Student: The target is the DNA translocase FtsK from Pseudomonadota, possibly just one domain of it, and the binder is an antibody Fv.

Target sequence: MAGELCIAWVKGWKEWHEQQAAAGDEDPLYAQVEAFVIEQQKVTISSVQRQFKIGYNRAARLVELLETKGVVSAMDSEGGRTVLRPRGTEGEKS

Starting design: VH: QVQLVQSGAEVKKPGASVKVSCKAFGYTFTYAYSHWVRQAPGQGLEWVGWIYPYNGKTNYAQKFQGRVTMTRDTSISTAYMELSRLRSDDTAVYYCAREYIVDSNLDIWGQGTMVTVSS VL: DIQMTQSPSSVSASVGDRVTIACRASESILEFLNWYQQRPGKAPQLLIYAADTLASGVPSRFSGSGSGTDFTLTINSLQPEDFATYYCQQDDTPSFTFGGGTKLEIK

A model of the two together, with the target as the first chain:
């Protein structure tokens, strides 16, 4: 019984990911990626890959979503992006 | 059941084109990249490229740039790979495989389509 | 493009043995490495992703390790059904790259 429940949760988790990823706006990592990028005040696909341990395609979509939501600029002629949102009141976290 | 079903074997002459299809079952087709990977007889796996069915964006291996075209028809959950100006060294099994959009791997593979190029 | 080098190209072992297969990337790919098993006449199947995570349904005798440039696949207590060719593959860049494969023969 317990082993069957664990299997069902694993399968349900995979189905949940399929639903969330389809939205484009609802990648389960988006909020964490946004917070990371705002805190760093720098963004690259590689830095998102390293921080969240995700592949290139997923990281690229998350960075494009940050651009769509106005968190980062479009790429400039040299391939760089600017973070458009300032850090919040992060100085109080420790 | 999640699966990918490919079109049947093809025999072509040099200079011709081939178009292989890959139909997705058991998942929403636009939730994954469709990759194409080929394997010549007795050889290893060679990545050809991907298409993202959601928006139709493609990425091809440099070796195939200019000869491969990947398309999709979302109404029938089907990806296509067309390879033109065929040569004898294009003889291979062509696989489609899915990269689910929150994963970073090829977790479901089609059965493969043998394409034979001979004079 | 990132080059993926597998070693050995083939290995013979007995049922019950422990086998280790190596994969080296020409530059760091962090943990963005997958392993696939291909049995003769069959399509490849995902075995391990993110360097060390077993795919669904994969027996616990398989394990992966490594980061950066050096990765290993280990099979503990080799079984007859493990006769296959094993491929590593990187997904750190927009273009995927496979290793040349390691053929595992069971004595």
């Amino acid at each position: 019984m317990a082993g069957e429940l664990c299997i069902a949760w694993v399968k349900g988790w995979k189905e949940w990911h399929e639903q969330q990823a389809a939205a484009g706006d609802e990648d389960p990592l988006y909020a964490q990626v946004e917070a990371f990028v705002i805190e760093q005040q720098k963004v690259t696909i590689s830095s998102v890959q390293r921080q969240f341990k995700i592949g290139y395609n997923r990281a690229a979509r998350l960075v494009e979503l940050l651009e769509t939501k106005g968190v980062v600029s479009a790429m400039d002629s040299e391939g760089g992006r600017t973070v458009l949102r300032p850090r919040g009141t992060e100085g109080e976290k420790s | 059941q999640v699966q990918l079903v490919q079109s049947g074997a093809e025999v072509k002459k040099p200079g011709a084109s081939v178009k292989v299809s890959c139909k997705a079952f058991g998942y929403t087709f636009t939730y994954a990249y469709s990759h194409w990977v080929r394997q010549a007889p007795g050889q290893g796996l060679e990545w050809v490229g991907w298409i993202y069915p959601y928006n139709g964006k493609t990425n091809y291996a440099q070796k195939f740039q200019g000869r491969v075209t990947m398309t999709r028809d979302t109404s029938i959950s089907t990806a296509y790979m067309e390879l033109s100006r065929l040569r004898s060294d294009d003889t291979a099994v062509y696989y489609c495989a899915r990269e689910y959009i929150v994963d970073s791997n090829l977790d479901i593979w089609g059965q493969g389509t043998m394409v034979t190029v001979s004079s | 493009d990132i080059q993926m080098t597998q070693s050995p190209s083939s290995v013979s072992a007995s049922v019950g043995d422990r086998v280790t297969i190596a994969c080296r990337a020409s530059e760091s790919i962090l943990e963005f490495l997958n392993w696939y098993q291909q049995r003769p006449g069959k399509a490849p199947q995902l075995l391990i992703y993110a360097a060390d995570t077993l795919a669904s349904g994969v027996p616990s005798r398989f394990s992966g390790s490594g980061s950066g440039t050096d990765f290993t696949l280990t099979i503990n207590s080799l079984q007859p059904e493990d006769f296959a060719t094993y491929y590593c593959q990187q997904d750190d860049t927009p273009s995927f790259t496979f290793g040349g494969g390691t053929k595992l023969e069971i004595k």

Where does the antibody sit?

Tutor: On a largely helical surface. VH meets target Asn57, Arg58, Arg61 and the stretch from Lys14 to Ala22, while VL lies along the region from Gln49 to Tyr56. Every structure and binding effect here is computed by a predictive model, not measured. Numbering is sequential along each chain, and binder residues carry the label VH or VL.

Student: What happens with VH tyrosine 33 to isoleucine and VH tyrosine 100 to alanine?

Tutor: The pair is predicted to be damaging. VH Tyr33, in CDR-H1, rests against target Asn57 and Arg61 and hydrogen bonds to the latter, while VH Tyr100, in CDR-H3, lies against Glu18. The variant cannot be placed reliably, and neither change can be blamed alone. The starting design remains the template, the best so far, on which each round builds.

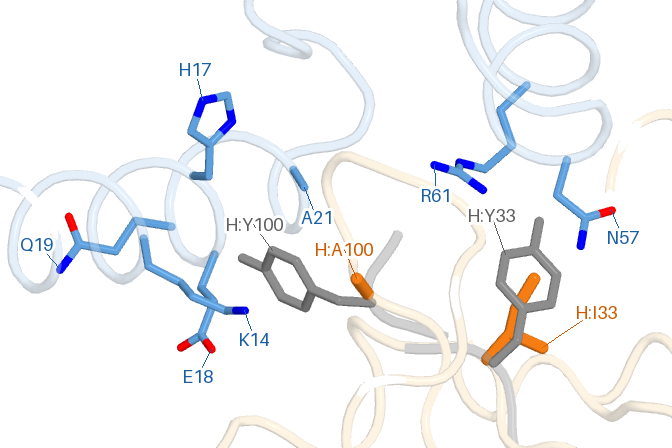
VH tyrosine 33 to isoleucine and tyrosine 100 to alanine, overlaid on the earlier pose, with old side chains gray, new ones orange and target residues, including Glu18, Asn57 and Arg61, blue. Throughout, dashed lines are the polar contacts of just the one model drawn; only those that persist from model to model count as bonds in the text.

Student: And VH tryptophan 50 to arginine?

Tutor: The predicted effect is negative, so the template stands. In CDR-H2, VH Trp50 leans on target Asn57, whereas the arginine variant has no dependable pose. A flexible, charged side chain may be a poor substitute for that broad ring.

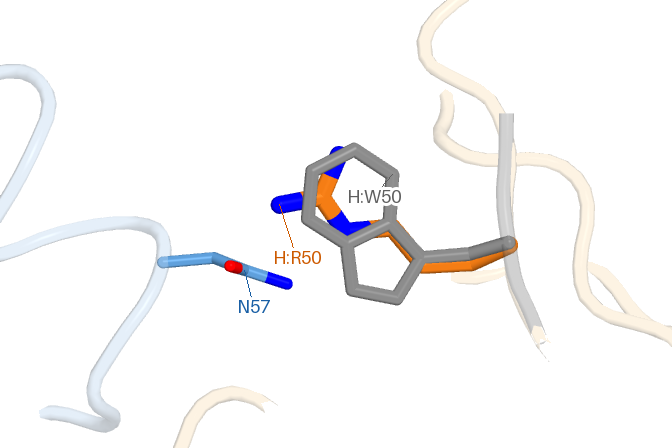
VH tryptophan 50 to arginine, overlaid on the earlier pose beside target Asn57.

Student: What about VH valine 102 to tyrosine?

Tutor: That is expected to enhance affinity, and it enters the template. This CDR-H3 position keeps its packing and backbone hydrogen bond with target Arg58, but trades His17 for Asp27 and Pro28. The longer aromatic side chain probably helps by reaching that loop, since rings often stack well against proline. VH Tyr54 also gains contact with target Ala23.

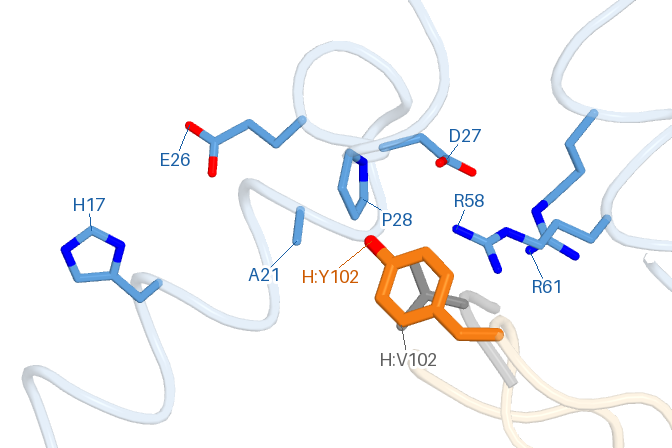
VH valine 102 to tyrosine, with target His17, Asp27, Pro28 and Arg58.

Student: Suppose we combine VH threonine 28 to isoleucine with VH tyrosine 31 to phenylalanine.

Tutor: These CDR-H1 changes are predicted to be tolerated, without benefit, and are not kept. VH Thr28 has no stable contact, and isoleucine only grazes target Glu18. Either ring at VH 31 rests on target Ala22, suggesting that the hydroxyl matters little here.

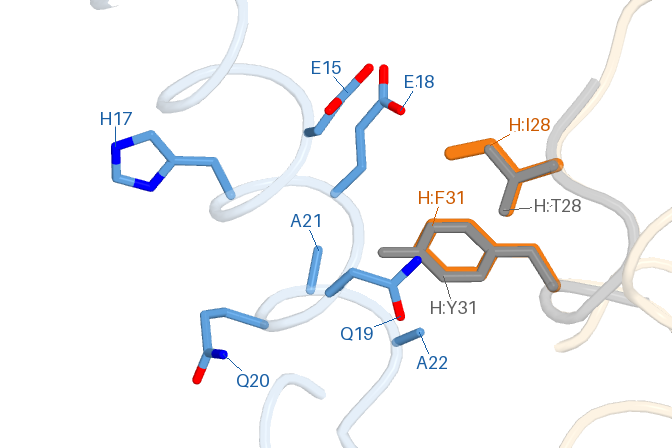
VH threonine 28 to isoleucine and tyrosine 31 to phenylalanine, with target Glu18 and Ala22.

Student: How about VH tyrosine 52 to threonine with VL aspartate 92 to serine?

Tutor: Together they are expected to reduce affinity, so both are dropped. In CDR-H2, threonine loses the tyrosine's contact with target Arg61. VH Tyr33 also loses its hydrogen bond to Arg61, VH Lys57 its salt bridge to Glu64, and VH Tyr31 its contact with Ala22, although VH Tyr102 gains Glu26. VL 92, in CDR-L3, keeps its backbone hydrogen bond to target Gln49. The missing ring is a plausible cause, but this round does not isolate it.

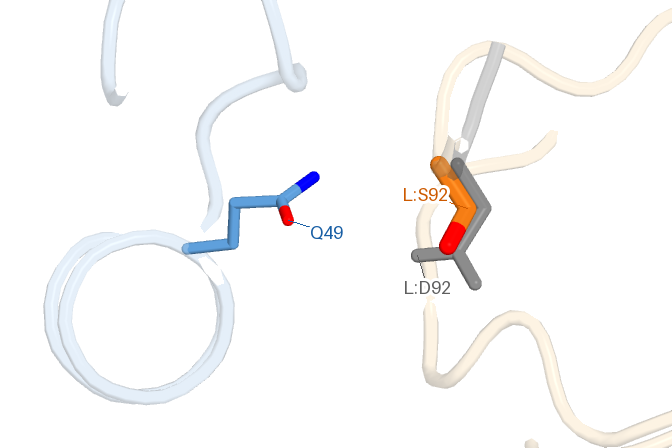
VL aspartate 92 to serine, with target Gln49.

Student: What does VH threonine 28 to asparagine do?

Tutor: Its predicted effect is neutral, and the template is unchanged. Asparagine merely brushes target Glu18, adding little to a position that had no lasting contact.

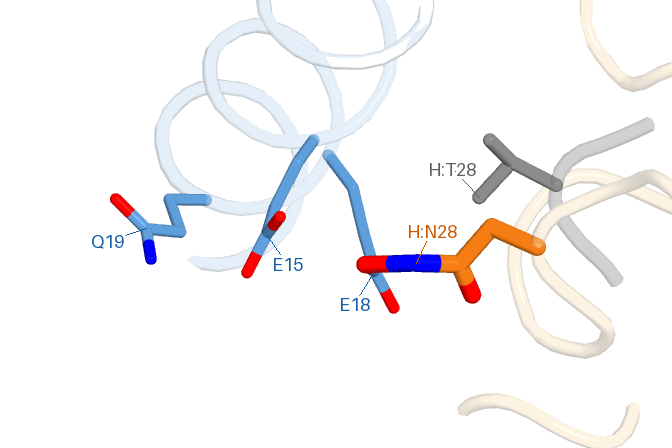
VH threonine 28 to asparagine, with target Glu15, Glu18 and Gln19.

Student: And VL glutamate 31 to tyrosine?

Tutor: Affinity is expected to stay about the same, so glutamate remains. In CDR-L1, tyrosine turns a glancing contact with target Lys53 into fuller packing. That may only compensate for removing a negative charge near the lysine.

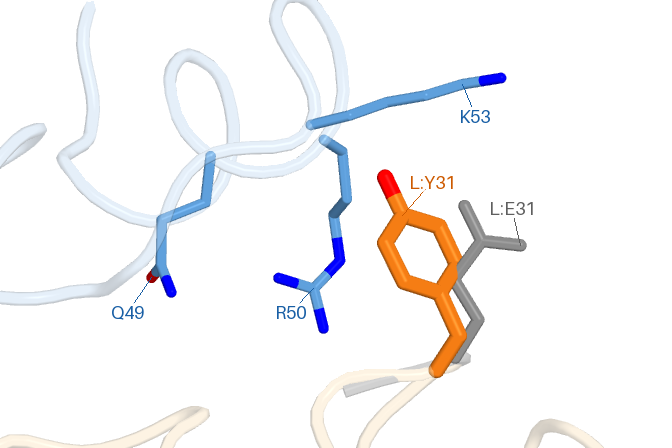
VL glutamate 31 to tyrosine, with target Gln49, Arg50 and Lys53.

Student: What of VH threonine 28 to arginine?

Tutor: It is predicted to be tolerated, with no gain, and is not carried forward. Neither residue holds a contact with the target, though the pose shifts and VH Tyr54 leaves target Ala23. The similar results for isoleucine, asparagine and arginine suggest a peripheral position.

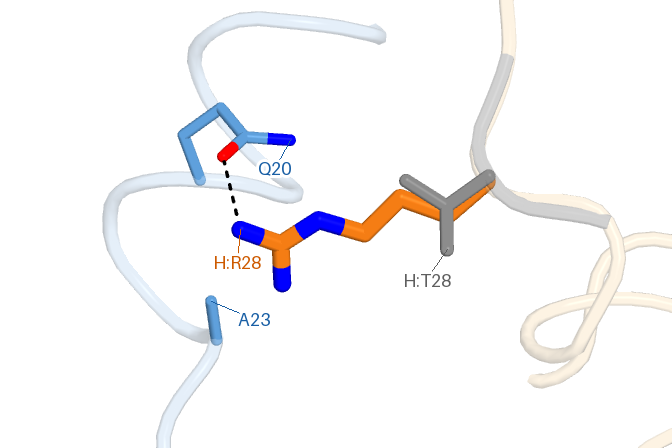
VH threonine 28 to arginine near target Gln20 and Ala23, with the old binder overlaid on the new pose.

Student: And VH tyrosine 54 to phenylalanine?

Tutor: No real difference is predicted, so the template keeps tyrosine. Both rings sit against target Ala22 and Ala23 from CDR-H2, a contact that apparently needs no hydroxyl.

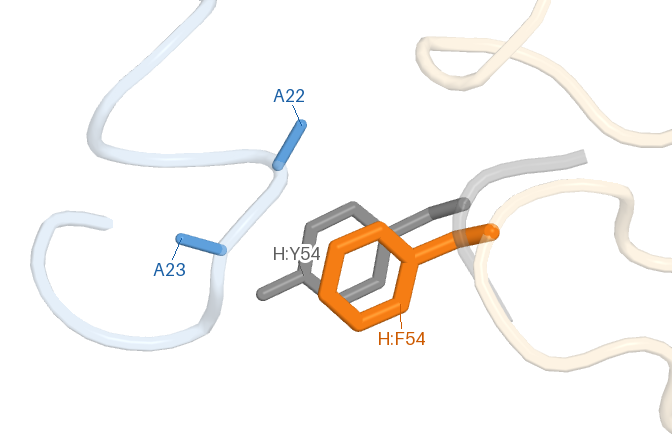
VH tyrosine 54 to phenylalanine, with target Ala22 and Ala23.

Student: What follows from VL aspartate 91 to asparagine plus VL aspartate 92 to valine?

Tutor: The predicted effect is neutral, and neither is retained. VL 91 goes from light contact with target Gln49, Gly55 and Tyr56 to a backbone-to-backbone hydrogen bond with Tyr56. VL 92 keeps its backbone bond to Gln49, and VH Tyr31 gains target Ala21. Main-chain bonding may explain why different side chains fit this part of CDR-L3.

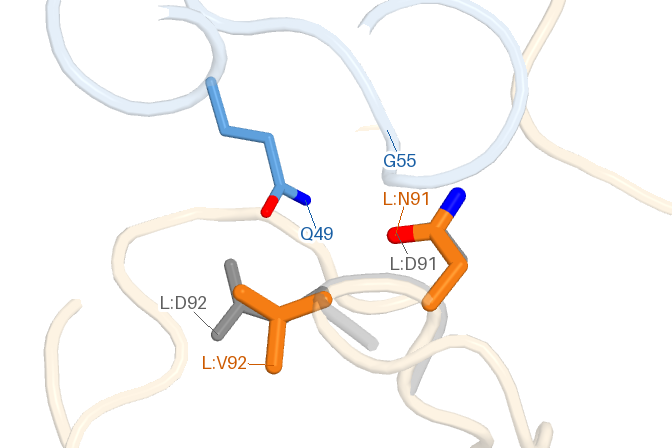
VL aspartate 91 to asparagine and aspartate 92 to valine near target Gln49 and Gly55, with the old binder overlaid on the new pose.

Student: How about VL leucine 30 to aspartate with VL proline 94 to tyrosine?

Tutor: The combination is predicted to be advantageous, and both join the template. In CDR-L1, aspartate preserves leucine's contact with target Arg50 and adds a salt bridge to its positive charge. In CDR-L3, tyrosine lies against target Tyr56, as proline did. Elsewhere, VH Tyr31 gains Ala21 and a hydrogen bond to the Ala22 backbone, VH Tyr54 loses Ala23, and VH Arg98 approaches the similarly charged Lys14. The salt bridge is an attractive explanation, but this round cannot divide the credit.

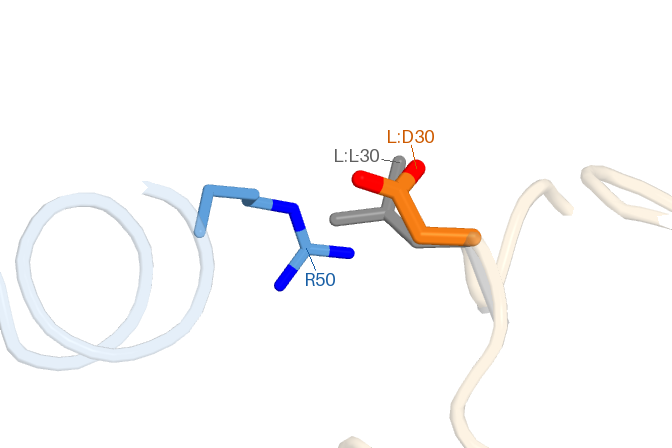
VL leucine 30 to aspartate beside target Arg50, with the old binder overlaid on the new pose.

Student: And VH tyrosine 31 to arginine with VH glutamate 99 to glutamine?

Tutor: The predicted effect is positive, so the template takes both. VH 31 exchanges contacts with target Glu18, Ala21 and Ala22 for a hydrogen bond to the Gly24 backbone. In CDR-H3, glutamine keeps glutamate's hydrogen bond to target Asn57, though not its packing. VH Arg98 is no longer close to Lys14, while VH Tyr100 loses Glu18 and VH Tyr102 loses a contact with His17. Both changes make the binder more positive, which may suit the target's acidic Asp25 to Asp27 stretch.

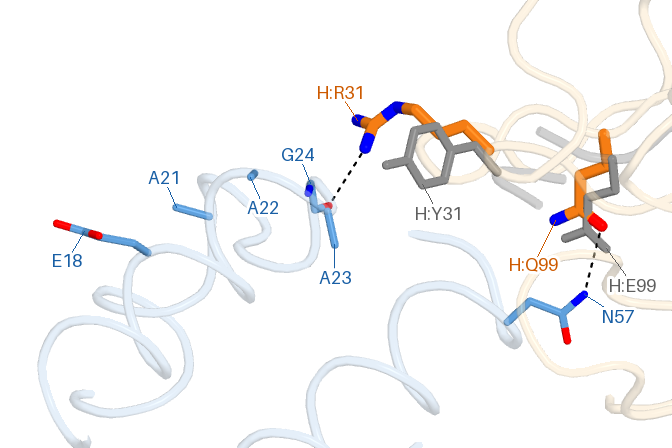
VH tyrosine 31 to arginine and glutamate 99 to glutamine, with target Glu18, Ala22, Gly24 and Asn57.

Student: What about VH tyrosine 102 to tryptophan with VL glutamate 31 to glutamine?

Tutor: This pair is expected to reduce affinity and is set aside. Tryptophan holds on to target Pro28 and Arg58 but loses Asp27. Glutamine skims target Lys53 just as glutamate does, yet neighbouring VL Asp30 loses its salt bridge to Arg50. Either loss might outweigh the new hydrogen bond from VH Arg31 to the target's Ala23 backbone.

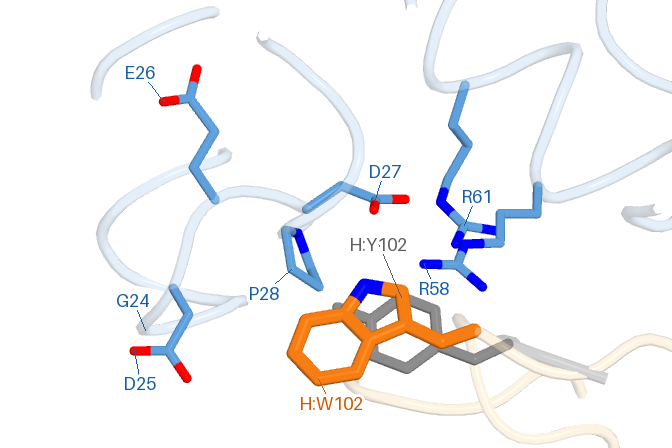
VH tyrosine 102 to tryptophan, with target Asp27, Pro28 and Arg58.

Student: And VH isoleucine 101 to tryptophan?

Tutor: It is predicted to be damaging, so isoleucine stays. The backbone hydrogen bond from this CDR-H3 position to target Arg61 survives, but the packing against Arg61 disappears. The bulky ring probably cannot settle where the branched side chain fits.

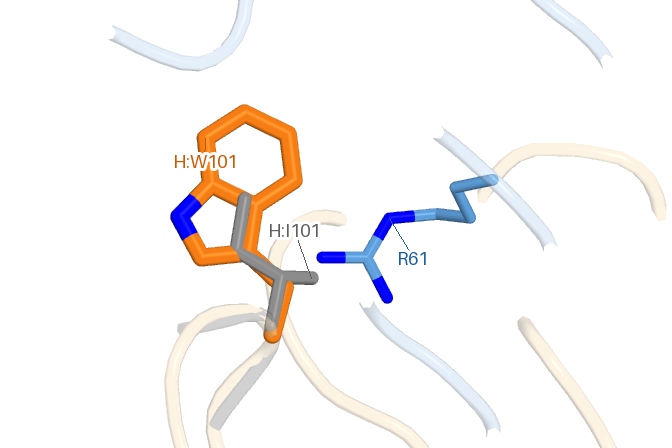
VH isoleucine 101 to tryptophan beside target Arg61, with the old binder overlaid on the new pose.

Student: What does VL isoleucine 29 to asparagine do?

Tutor: The predicted effect is strongly negative, and the template stands. Isoleucine hardly reaches target Arg50, and asparagine makes no stable contact. Its neighbours suffer, however: VL Asp30 loses both packing and salt bridge with Arg50, and VL Phe32 loses target Gln49. The isoleucine probably acts as a hydrophobic anchor that holds CDR-L1 in shape.

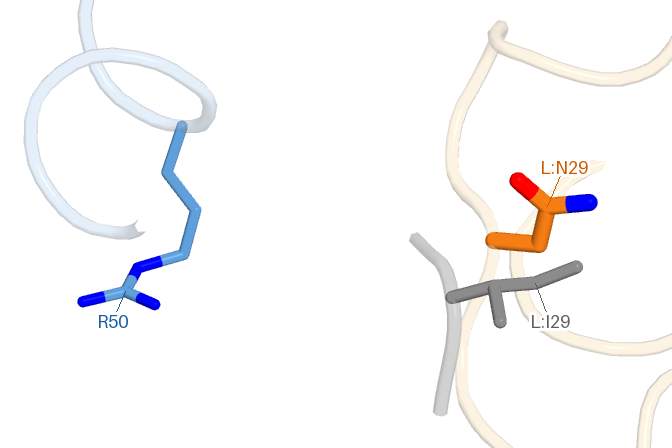
VL isoleucine 29 to asparagine, with target Arg50.

Student: How about VH tyrosine 33 to glycine with VL isoleucine 29 to alanine?

Tutor: They are expected to reduce affinity greatly, and neither is kept. They remove the side chain that meets target Asn57 and Arg61 and shrink the presumed CDR-L1 anchor. No trustworthy pose emerges, so the new contacts are unknown, as is each change's share of the harm.

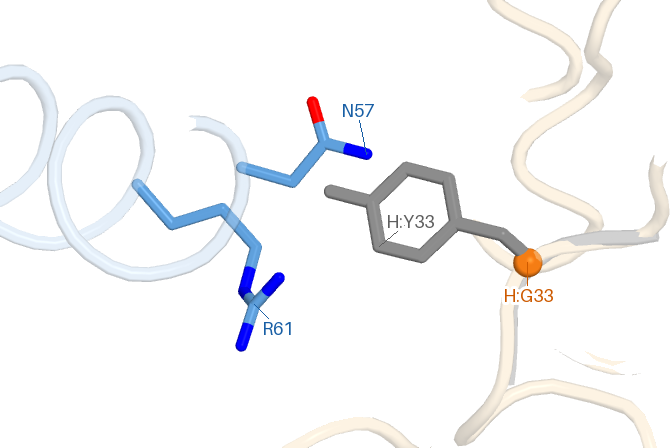
VH tyrosine 33 to glycine, overlaid on the earlier pose beside target Asn57 and Arg61.

Student: And VL tyrosine 94 back to proline?

Tutor: The reversal is predicted to be advantageous and enters the template. Proline still rests on target Tyr56, and VL Phe96 now joins it, while VL Phe32 loses Gly55. Proline's rigidity may shape CDR-L3 favorably. This suggests that VL Asp30 drove the gain when it arrived with the tyrosine, although the template has changed since.

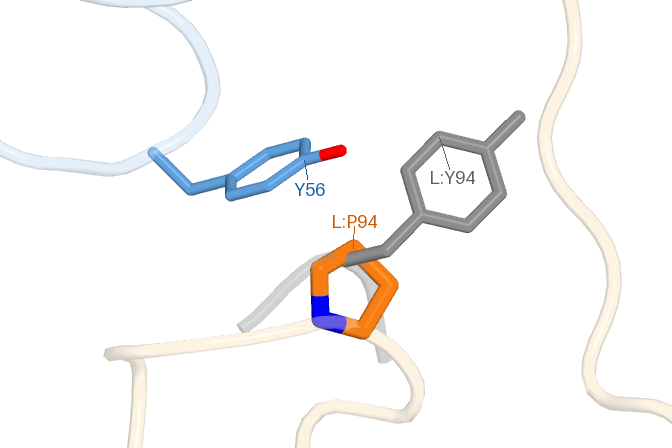
VL tyrosine 94 to proline, with target Tyr56.

Student: Which design comes out best overall?

Tutor: This last template, which has a confidently modelled interface and is predicted to be far better than the start. It carries VH Arg31, VH Gln99, VH Tyr102 and VL Asp30.

Its sequence is: VH: QVQLVQSGAEVKKPGASVKVSCKAFGYTFTRAYSHWVRQAPGQGLEWVGWIYPYNGKTNYAQKFQGRVTMTRDTSISTAYMELSRLRSDDTAVYYCARQYIYDSNLDIWGQGTMVTVSS VL: DIQMTQSPSSVSASVGDRVTIACRASESIDEFLNWYQQRPGKAPQLLIYAADTLASGVPSRFSGSGSGTDFTLTINSLQPEDFATYYCQQDDTPSFTFGGGTKLEIK

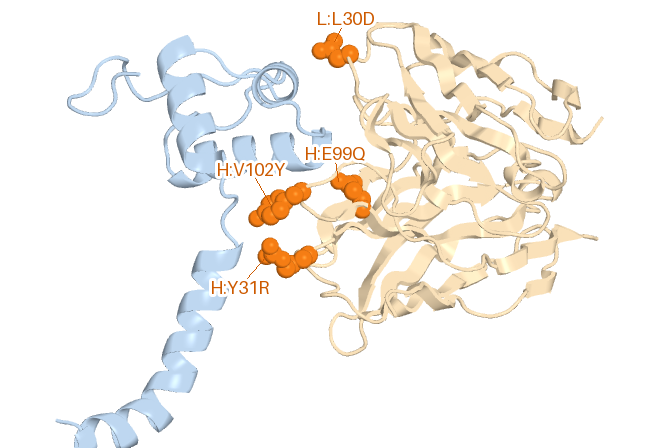
The whole final complex, with the target pale blue, the binder pale orange and side chains that differ from the start as orange spheres.

Student: So what does this target want from a binder?

Tutor: The predictions favor close packing around target Asn57 and Arg61, supplied by aromatic VH Tyr33, Trp50 and Tyr52 and branched VH Ile101, with VH Gln99 hydrogen bonding to Asn57. They favor tyrosine at VH 102 against target Asp27, Pro28 and Arg58. VL Pro94 and Phe96 cover target Tyr56, and VL Phe32 covers Gln49, Lys53 and Ile54.

Around that core, the best model pairs opposite charges: VL Asp30 and Asp92 with target Arg50, VL Glu31 with Lys53, VH Arg31 with Asp25, and VH Lys57 with Glu64. Not all appear essential, since VL 31 and 92 accept some substitutions, as do VL 91, VH 28 and VH 54.

The predictions argue against stripping the rings from VH 33, 50 or 52 and against tryptophan at VH 101 or 102, though the evidence at 33, 52 and 102 comes from paired changes. They strongly favor keeping hydrophobic VL Ile29, which scarcely meets the target but seems to position the residues that do.